# Editing an antibody Fv against a Bradyrhizobium DUF6869 protein

The target was a DUF6869 domain-containing protein from Bradyrhizobium: MRTSRAWVVQYSKADRDQDDNLFALMECERDLREDDPDGLIDLILEILKIETNPVLLSMLATGPLEEVISLATIDRIEREARANRRFHELLGDVWYYRAPKELKLRMDALVGGPRRR

The starting Fv, numbered sequentially along each chain: VH: DVQLQESGPSLVKPSQTLSLTCSVTGDYVRINFWSWIRKFPGNRLEYMGYVSNSGETNYNPSLKSRISITRDTSKNQYYLDLNSVTTEDTATYYCANIPRGYWGQGTLVTVSA VL: DIVLTQSPATLSVTPGNSVSLSCRASQSVSKILHWYQQKSHESPRLLIKYVAYRASGIPSRFSGSGSGTDFTLSINSVETEDFGMYFCQQLKSLPFTFGGGTKLEIK

Backbone model:
């Protein structure tokens, strides 16, 4: 089993193609989500620094980001959103309507009020 | 169980504006980007454009300034307007959310005098 | 615009045999390429995203490979339900163009 820190270090090397980093994430995201959710958030943030393709950004949000948001991670999600405007904007693409009540309330507060019908 | 449903006229005269509505249930038009795609006779698919979560739009240059994609988040709908249509605009029109892989059933629009 | 050229235009196969469908891009699209199946009178169905990742519910006999400009969709042991049209779509740059399609038909 590969540790998330080793994976994050390997993934963030500057000589990789920008798109290669996202596809490496897609191969490993389930294992990271289960084993090291903070490492998965780290990797999302690294990809976000350089990615400009709207489809890939939406994929990052609707896949890895949406899957890693939980009661266990929400404190960090809130901190990163306050510190990083692009991460805050990315959270606007996350679907959380069926999340537990506490998580839904915290996400609502974070991404700008109640969902309209 | 997300559903996208196109609605609008099935027949439009040349030079008029083709106007379609996509009604979304089970998801929110405010989230992600939402697309229009059309399929011509002969099985050629054309990506037309999208409206984003912030309301920004991006259009296929081949449609120039004829296309407008708008949304109404309170009705959970988004719209296609295609101006100055010709018979070459006859196609089946789909609304779609590409990131999530959702497609409407499609609606055939015929442009004929 | 990035042009996607699919070949062959029509592919006849006996059920049980394996086939490969080609999609070639006029410029690199990295691995940002999807495959769709469309049967008569239906909407496109997402089969493969990002070259190699099967969408939910897609049988394992479907697989994809490639990078850059050359991509392949493979179907091992074709079943009768697999006959129909297949399209590739690039999502690297706008407009997100589609290939012209390959018709898979019974031999």
């Amino acid at each position: 089993m590969r540790t998330s820190r080793a994976w994050v270090v390997q993934y963030s090397k500057a000589d990789r193609d920008q798109d290669d980093n996202l596809f490496a994430l897609m191969e490993c995201e389930r294992d990271l989500r289960e084993d090291d959710p903070d490492g998965l958030i780290d990797l999302i943030l690294e990809i976000l620094k350089i990615e400009t393709n709207p489809v890939l950004l939406s994929m990052l949000a609707t896949g890895p980001l949406e899957e890693v948001i939980s009661l266990a991670t929400i404190d960090r999600i809130e901190r990163e959103a306050r510190a990083n405007r692009r991460f805050h904007e990315l959270l606007g693409d996350v679907w959380y309507y069926r999340a537990p009540k506490e998580l839904k309330l915290r996400m609502d507060a974070l991404v700008g009020g109640p969902r309209r019908r | 169980d997300v559903q996208l449903q196109e609605s609008g006229p099935s027949l439009v005269k040349p030079s008029q504006t083709l106007s379609l509505t996509c009604s979304v249930t089970g998801d929110y038009v405010r989230i992600n980007f939402w697309s229009w795609i059309r399929k011509f006779p002969g099985n050629r698919l054309e990506y037309m454009g999208y409206v984003s979560n912030s309301g920004e739009t991006n259009y296929n240059p081949s449609l120039k300034s004829r296309i407008s994609i708008t949304r109404d988040t309170s009705k959970n709908q988004y719209y296609l307007d295609l101006n100055s249509v010709t018979t070459e605009d006859t196609a089946t029109y789909y609304c779609a959310n590409i990131p999530r892989g959702y497609w409407g059933q499609g609606t055939l629009v015929t442009v004929s005098a | 615009d990035i042009v996607l050229t699919q070949s062959p235009a029509t592919l006849s196969v006996t059920p049980g045999n394996s086939v490969s469908l080609s999609c070639r891009a006029s410029q690199s699209v990295s691995k940002i390429l999807h495959w769709y199946q469309q049967k008569s009178h239906e909407s496109p169905r997402l089969l493969i995203k990002y070259v190699a990742y099967r969408a939910s519910g897609i049988p394992s006999r479907f697989s994809g490979s490639g990078s850059g400009t050359d991509f392949t969709l493979s179907i091992n042991s074709v079943e009768t339900e697999d006959f129909g049209m297949y399209f590739c779509q690039q999502l690297k740059s706008l407009p997100f163009t589609f290939g012209g399609g390959t018709k898979l038909e019974i031999k």

All structures and binding outcomes here were computed, and none was measured.

## CDR-L3 and CDR-H1

Trial 1, L:L91F in CDR-L3, ranked worse than the starting design, which remained the template (H: and L: mark the binder's heavy and light chains; target residues have no prefix). The leucine had rested against Val55 and hydrogen-bonded to Asn53 through its backbone. Phenylalanine kept only the Val55 contact, and H:Tyr28 lost Tyr97. The rigid ring may have been too bulky here.

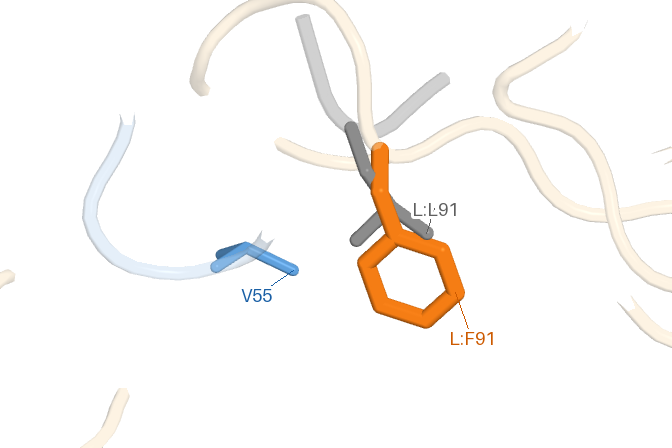
L:L91F beside Val55, with the old side chain gray, the new one orange and the target residue blue. In every panel, a dashed line is a polar contact in that particular model; some don't hold up in repeat predictions, and the text doesn't count them.

Trial 2 combined H:Y28L and H:I31L in CDR-H1 with L:L91V, and predicted affinity was lower. The original residues had contacted Tyr97, Asp93 and the Asn53/Val55 pair, respectively. The variant could not be placed reliably on the target, so there were no new contacts to explain the loss.

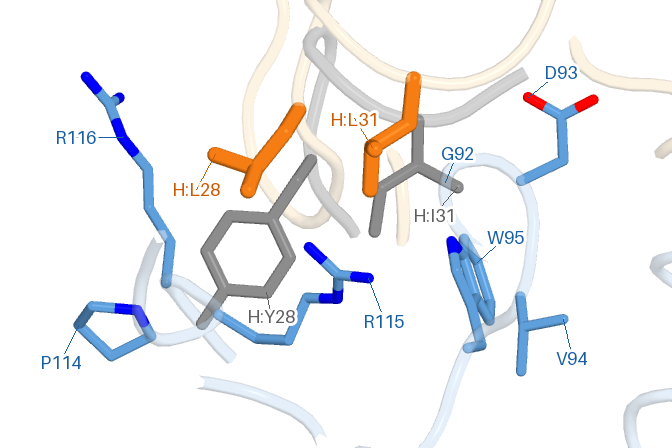
H:I31L and H:Y28L with target residues Gly92 to Trp95 and Pro114 to Arg116.

In trial 3, H:F33R ranked far worse. This CDR-H1 phenylalanine had covered Pro54, Val55 and Ser58 on a target helix. The variant gave no trustworthy pose, but a charged side chain was plausibly a poor match for that largely nonpolar patch.

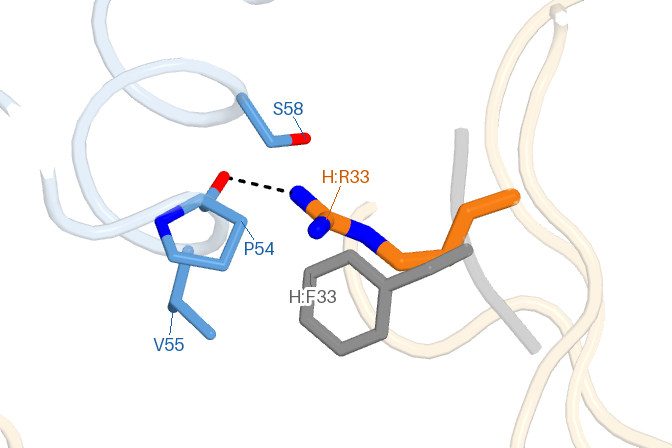
H:F33R with the target's Pro54, Val55 and Ser58.

Trial 4, H:D27P in CDR-H1, ranked better and became the template. The aspartate had only grazed Trp95, whereas proline lay against Tyr97. The pose shifted: H:Val2 and H:Ile31 met Trp95, and the H:Arg30 backbone hydrogen-bonded to it. In exchange, H:Ile31 left Asp93, H:Asn32 lost its bond to the Asp93 backbone, and H:Phe33 left Ser58. A rigid, nonpolar ring probably suited this aromatic loop better than a carboxylate did.

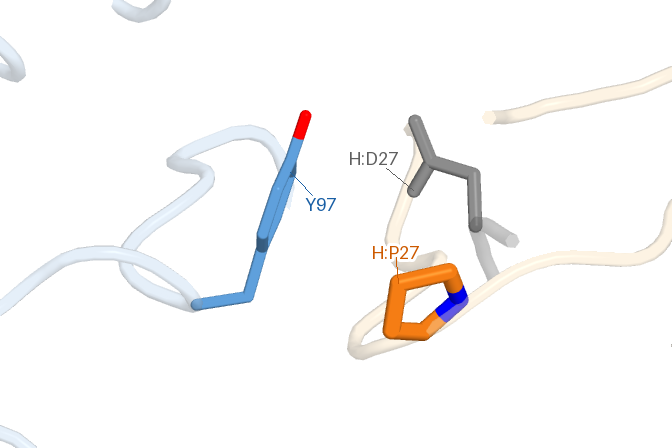
H:D27P beside Tyr97, with the old binder laid onto the new pose.

Predicted affinity fell sharply in trial 5, which combined H:Y28S, H:F33L and, in CDR-L1, L:K31R. H:Tyr28 had lain against Tyr96, Tyr97 and Pro114, while serine found no lasting partner. H:Leu33 merely brushed Pro54 and Ser58, where phenylalanine had covered Pro54 and Val55. L:Arg31 touched Phe23 as lysine had. Elsewhere, hydrogen bonds to Trp95 and Asp93 disappeared, though one formed to Ser58. Losing both aromatic rings was the likeliest cause, but no edit was isolated.

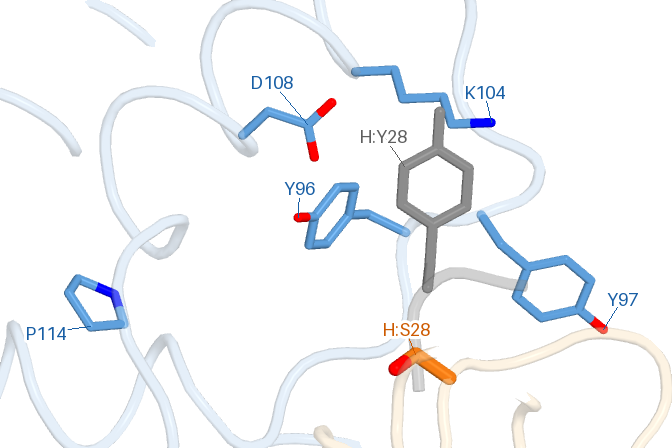
H:Y28S among target residues including Tyr96, Tyr97 and Pro114.

## CDR-L2 and CDR-H2

Trial 6, L:Y50N in CDR-L2, ranked about level with the template and was not kept. The tyrosine had contacted Leu22, Phe23, Met26, Leu56 and Met59 and hydrogen-bonded to the Asp19 backbone. Asparagine retained only Phe23. The contacts did not explain why so much could be lost at no clear cost.

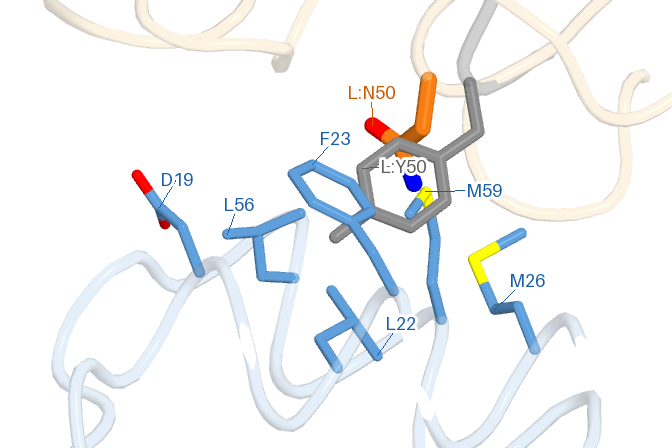
L:Y50N with Asp19, Leu22, Phe23, Met26, Leu56 and Met59.

H:Y50Q in CDR-H2 lowered predicted affinity in trial 7. Tyrosine had leaned on Pro54, whereas glutamine hardly reached Val55, and H:Phe33 lost its own Val55 contact. The tyrosine ring may have both covered the helix and supported that phenylalanine.

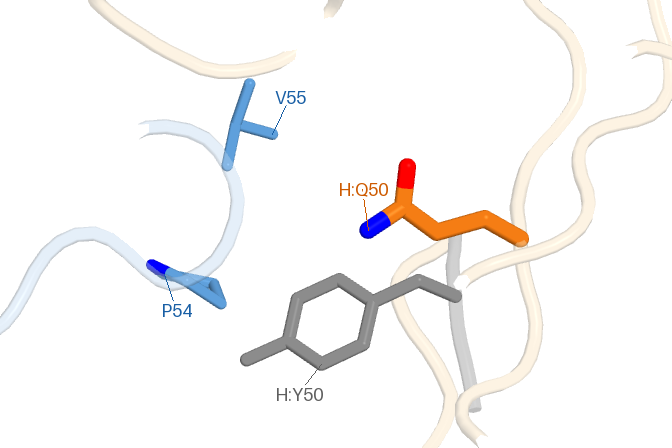
H:Y50Q next to the target's Pro54 and Val55.

## CDR-H3 and the surrounding loops

Trial 8, H:R100Y in CDR-H3, ranked far worse. The arginine had formed a salt bridge with Glu66, hydrogen-bonded to the Asp93 backbone and lain along Thr62 and Trp95. No dependable pose emerged for the variant. Tyrosine lacks both the charge and the branched hydrogen-bonding tip, which probably mattered at this acidic site.

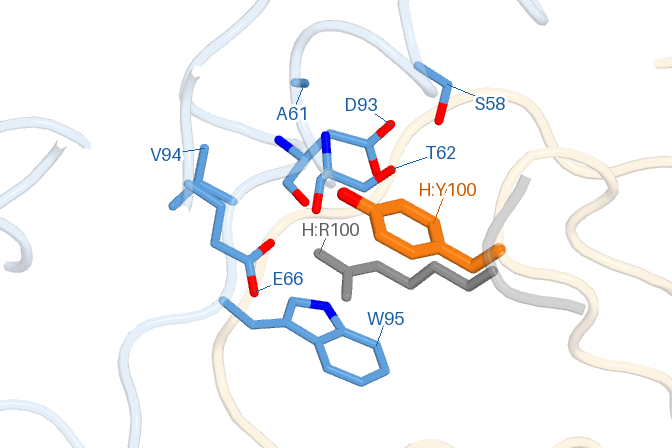
H:R100Y laid onto the earlier design's pose, near Thr62, Glu66, Asp93 and Trp95.

With L:L91N in trial 9, predicted affinity was lower. Leucine's packing against Val55 and backbone bond to Asn53 dwindled to glancing contacts. Together with trial 1, this suggested that a medium aliphatic side chain fitted better than either an aromatic or a polar one.

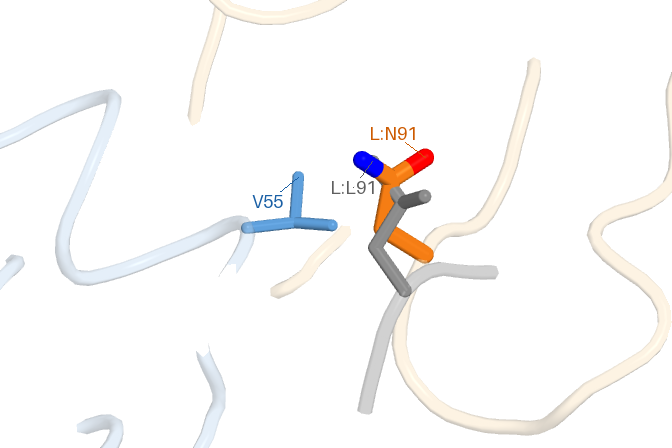
L:L91N beside the target's Val55.

Trial 10 made H:P99W in CDR-H3, L:Y50T and L:L91Q together, and ranked worse. H:Trp99 extended proline's Ser58 contact to Met59 and Thr62, with a hydrogen bond to the latter. L:Thr50 kept only Phe23 and Met59, and L:Gln91 touched Val55 without bonding to Asn53. H:Asn32 also lost its backbone bond to Asp93. The effects of the individual edits could not be separated.

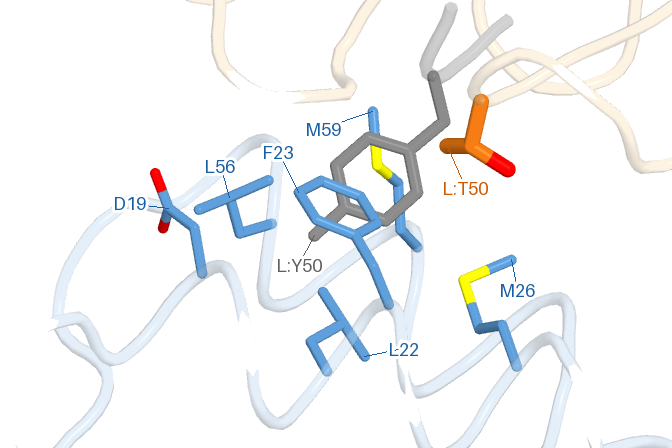
L:Y50T among target residues including Phe23, Met26 and Met59.

The combination of H:N32M, H:R100K and L:S30Y in trial 11 ranked far worse. In CDR-H1, methionine scarcely met Asp93, which H:Asn32 had held by packing and a backbone hydrogen bond. H:Lys100 kept the Glu66 salt bridge and the Thr62 and Trp95 contacts, but not the bond to Asp93. In CDR-L1, L:Tyr30 preserved serine's contacts with Asp19 and Asp20 and added Phe23. The pose shifted, separating H:Pro27 from Tyr97 and breaking the H:Arg30 bond to Trp95. A looser hold from Asp93 to Tyr97 may have been responsible, despite a new bond from H:Asn53 to Asp93.

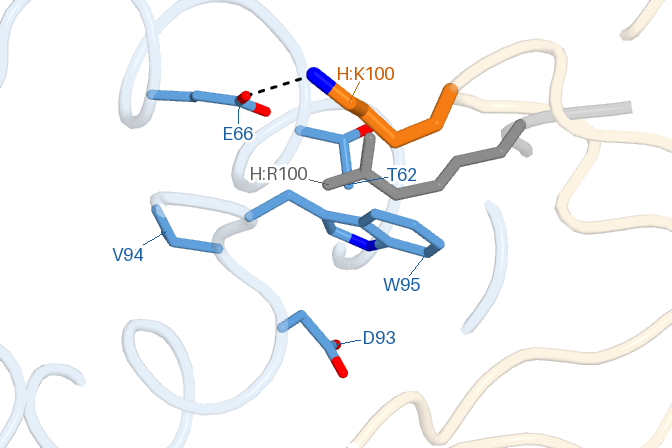
H:R100K with Thr62, Glu66, Asp93, Val94 and Trp95.

Trial 12, H:P99V, raised predicted affinity and was carried into the template. Valine kept proline's Ser58 contact and also reached Met59, plausibly a better fit to that nonpolar side chain. The backbone bonds from H:Asn32 to Asp93 and from L:Leu91 to Asn53 were lost, so neither appeared essential.

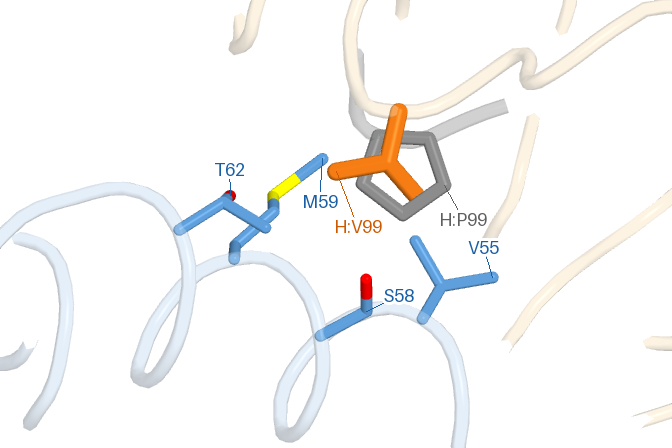
H:P99V with Val55, Ser58, Met59 and Thr62.

## The light- and heavy-chain flanks

Trial 13, L:Y50W, ranked worse. In the updated template, tyrosine contacted Phe23 and Met59. Tryptophan kept both and added Val55, so the contacts offered no explanation for the drop.

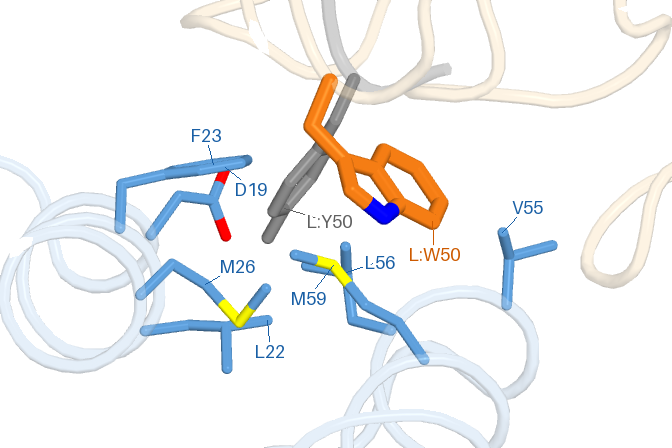
L:Y50W among target residues including Phe23, Val55 and Met59.

Trial 14 combined H:I31G, L:K31R and L:Y50W; predicted affinity was higher, and all three entered the template. H:Gly31 gave up isoleucine's Trp95 contact and only skirted Gly92 and Asp93. L:Arg31 kept Phe23 and added a salt bridge to Asp20, while L:Trp50 made the same contacts as in trial 13.

CDR-H1 also traded partners. H:Pro27 gained Trp95, H:Tyr28 gained Tyr96 and H:Asn32 recovered its backbone bond to Asp93, while H:Val29 left Trp95 and Tyr97 and H:Arg30 lost its bond to Trp95. Since L:Y50W alone had ranked worse, the gain presumably depended on the glycine, the arginine or the combination.

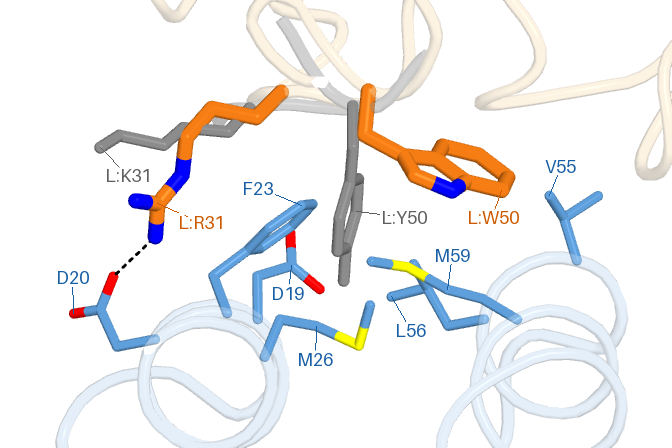
L:Y50W and L:K31R with target residues including Asp20, Phe23, Val55 and Met59.

H:N53I in CDR-H2 left predicted affinity about unchanged in trial 15, and the template stayed. Asparagine had brushed Glu89 and Gly92, and isoleucine only brushed Glu89, as might be expected of a peripheral position. A new hydrogen bond from H:Tyr28 to Asp108 brought no evident benefit.

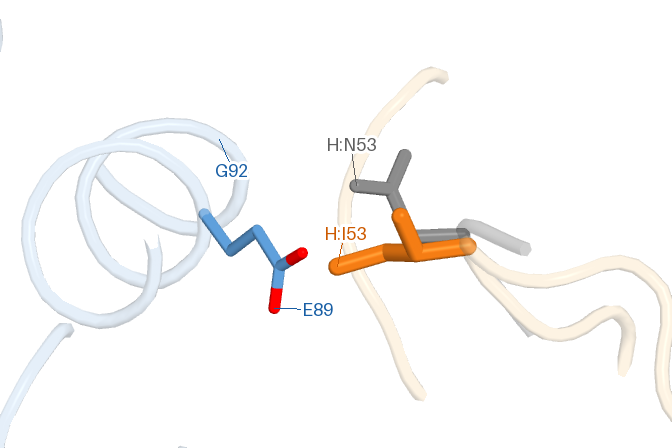
H:N53I near the target's Glu89 and Gly92.

In trial 16, H:P27I ranked far worse. Proline had sat against Trp95 and Tyr97, but isoleucine held no stable contact. H:Val2 lost Tyr97, H:Tyr28 lost Tyr96 and H:Asn32 lost its bond to Asp93. New contacts from H:Tyr50 to Pro54 and L:Arg31 to Glu27 did not compensate. Because proline outranked both aspartate and isoleucine, its ring shape or backbone constraint probably mattered more than hydrophobicity alone.

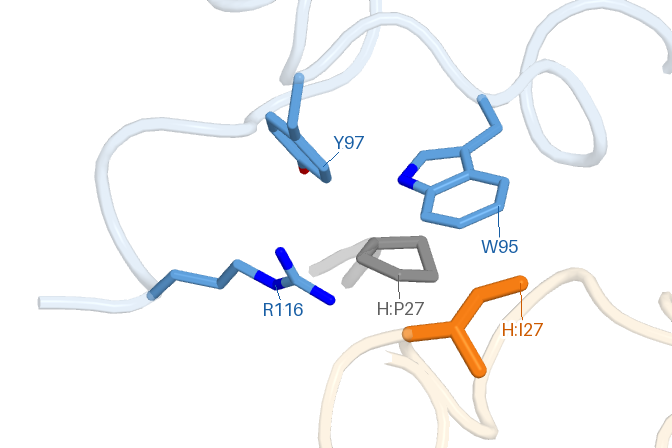
H:P27I with the target's Trp95, Tyr97 and Arg116.

## The whole interface

The best design came from trial 14 and carried H:D27P, H:I31G, H:P99V, L:K31R and L:Y50W. It ranked far better than the start, with a confidently predicted interface.

Its sequence: VH: DVQLQESGPSLVKPSQTLSLTCSVTGPYVRGNFWSWIRKFPGNRLEYMGYVSNSGETNYNPSLKSRISITRDTSKNQYYLDLNSVTTEDTATYYCANIVRGYWGQGTLVTVSA VL: DIVLTQSPATLSVTPGNSVSLSCRASQSVSRILHWYQQKSHESPRLLIKWVAYRASGIPSRFSGSGSGTDFTLSINSVETEDFGMYFCQQLKSLPFTFGGGTKLEIK

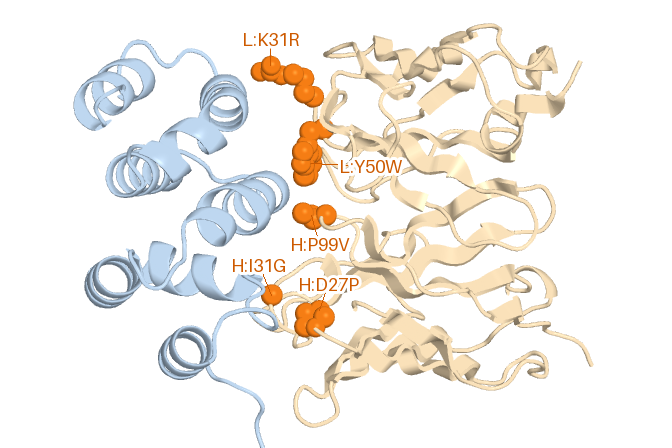
The final complex, with the target pale blue, the binder pale orange and side chains that differ from the start as orange spheres.

The predictions favored proline at H:27 against Trp95 and Tyr97, and arginine at H:100 to link Glu66 with the Asp93 backbone. Along the helix from Pro54 to Met59, they favored nonpolar cover: aromatic rings at H:33 and H:50, leucine at L:91 and valine at H:99.

Tyrosine at H:28, glycine at H:31 and arginine at L:31, facing Asp20 and Phe23, were supported only by combined trials. H:53 tolerated isoleucine and L:50 tolerated asparagine, while tryptophan alone at L:50 ranked worse.

The changes to avoid, by these predictions, were putting charged or amide side chains in place of those covering Pro54 and Val55, enlarging L:91 to an aromatic ring, and giving up H:Pro27 or H:Arg100.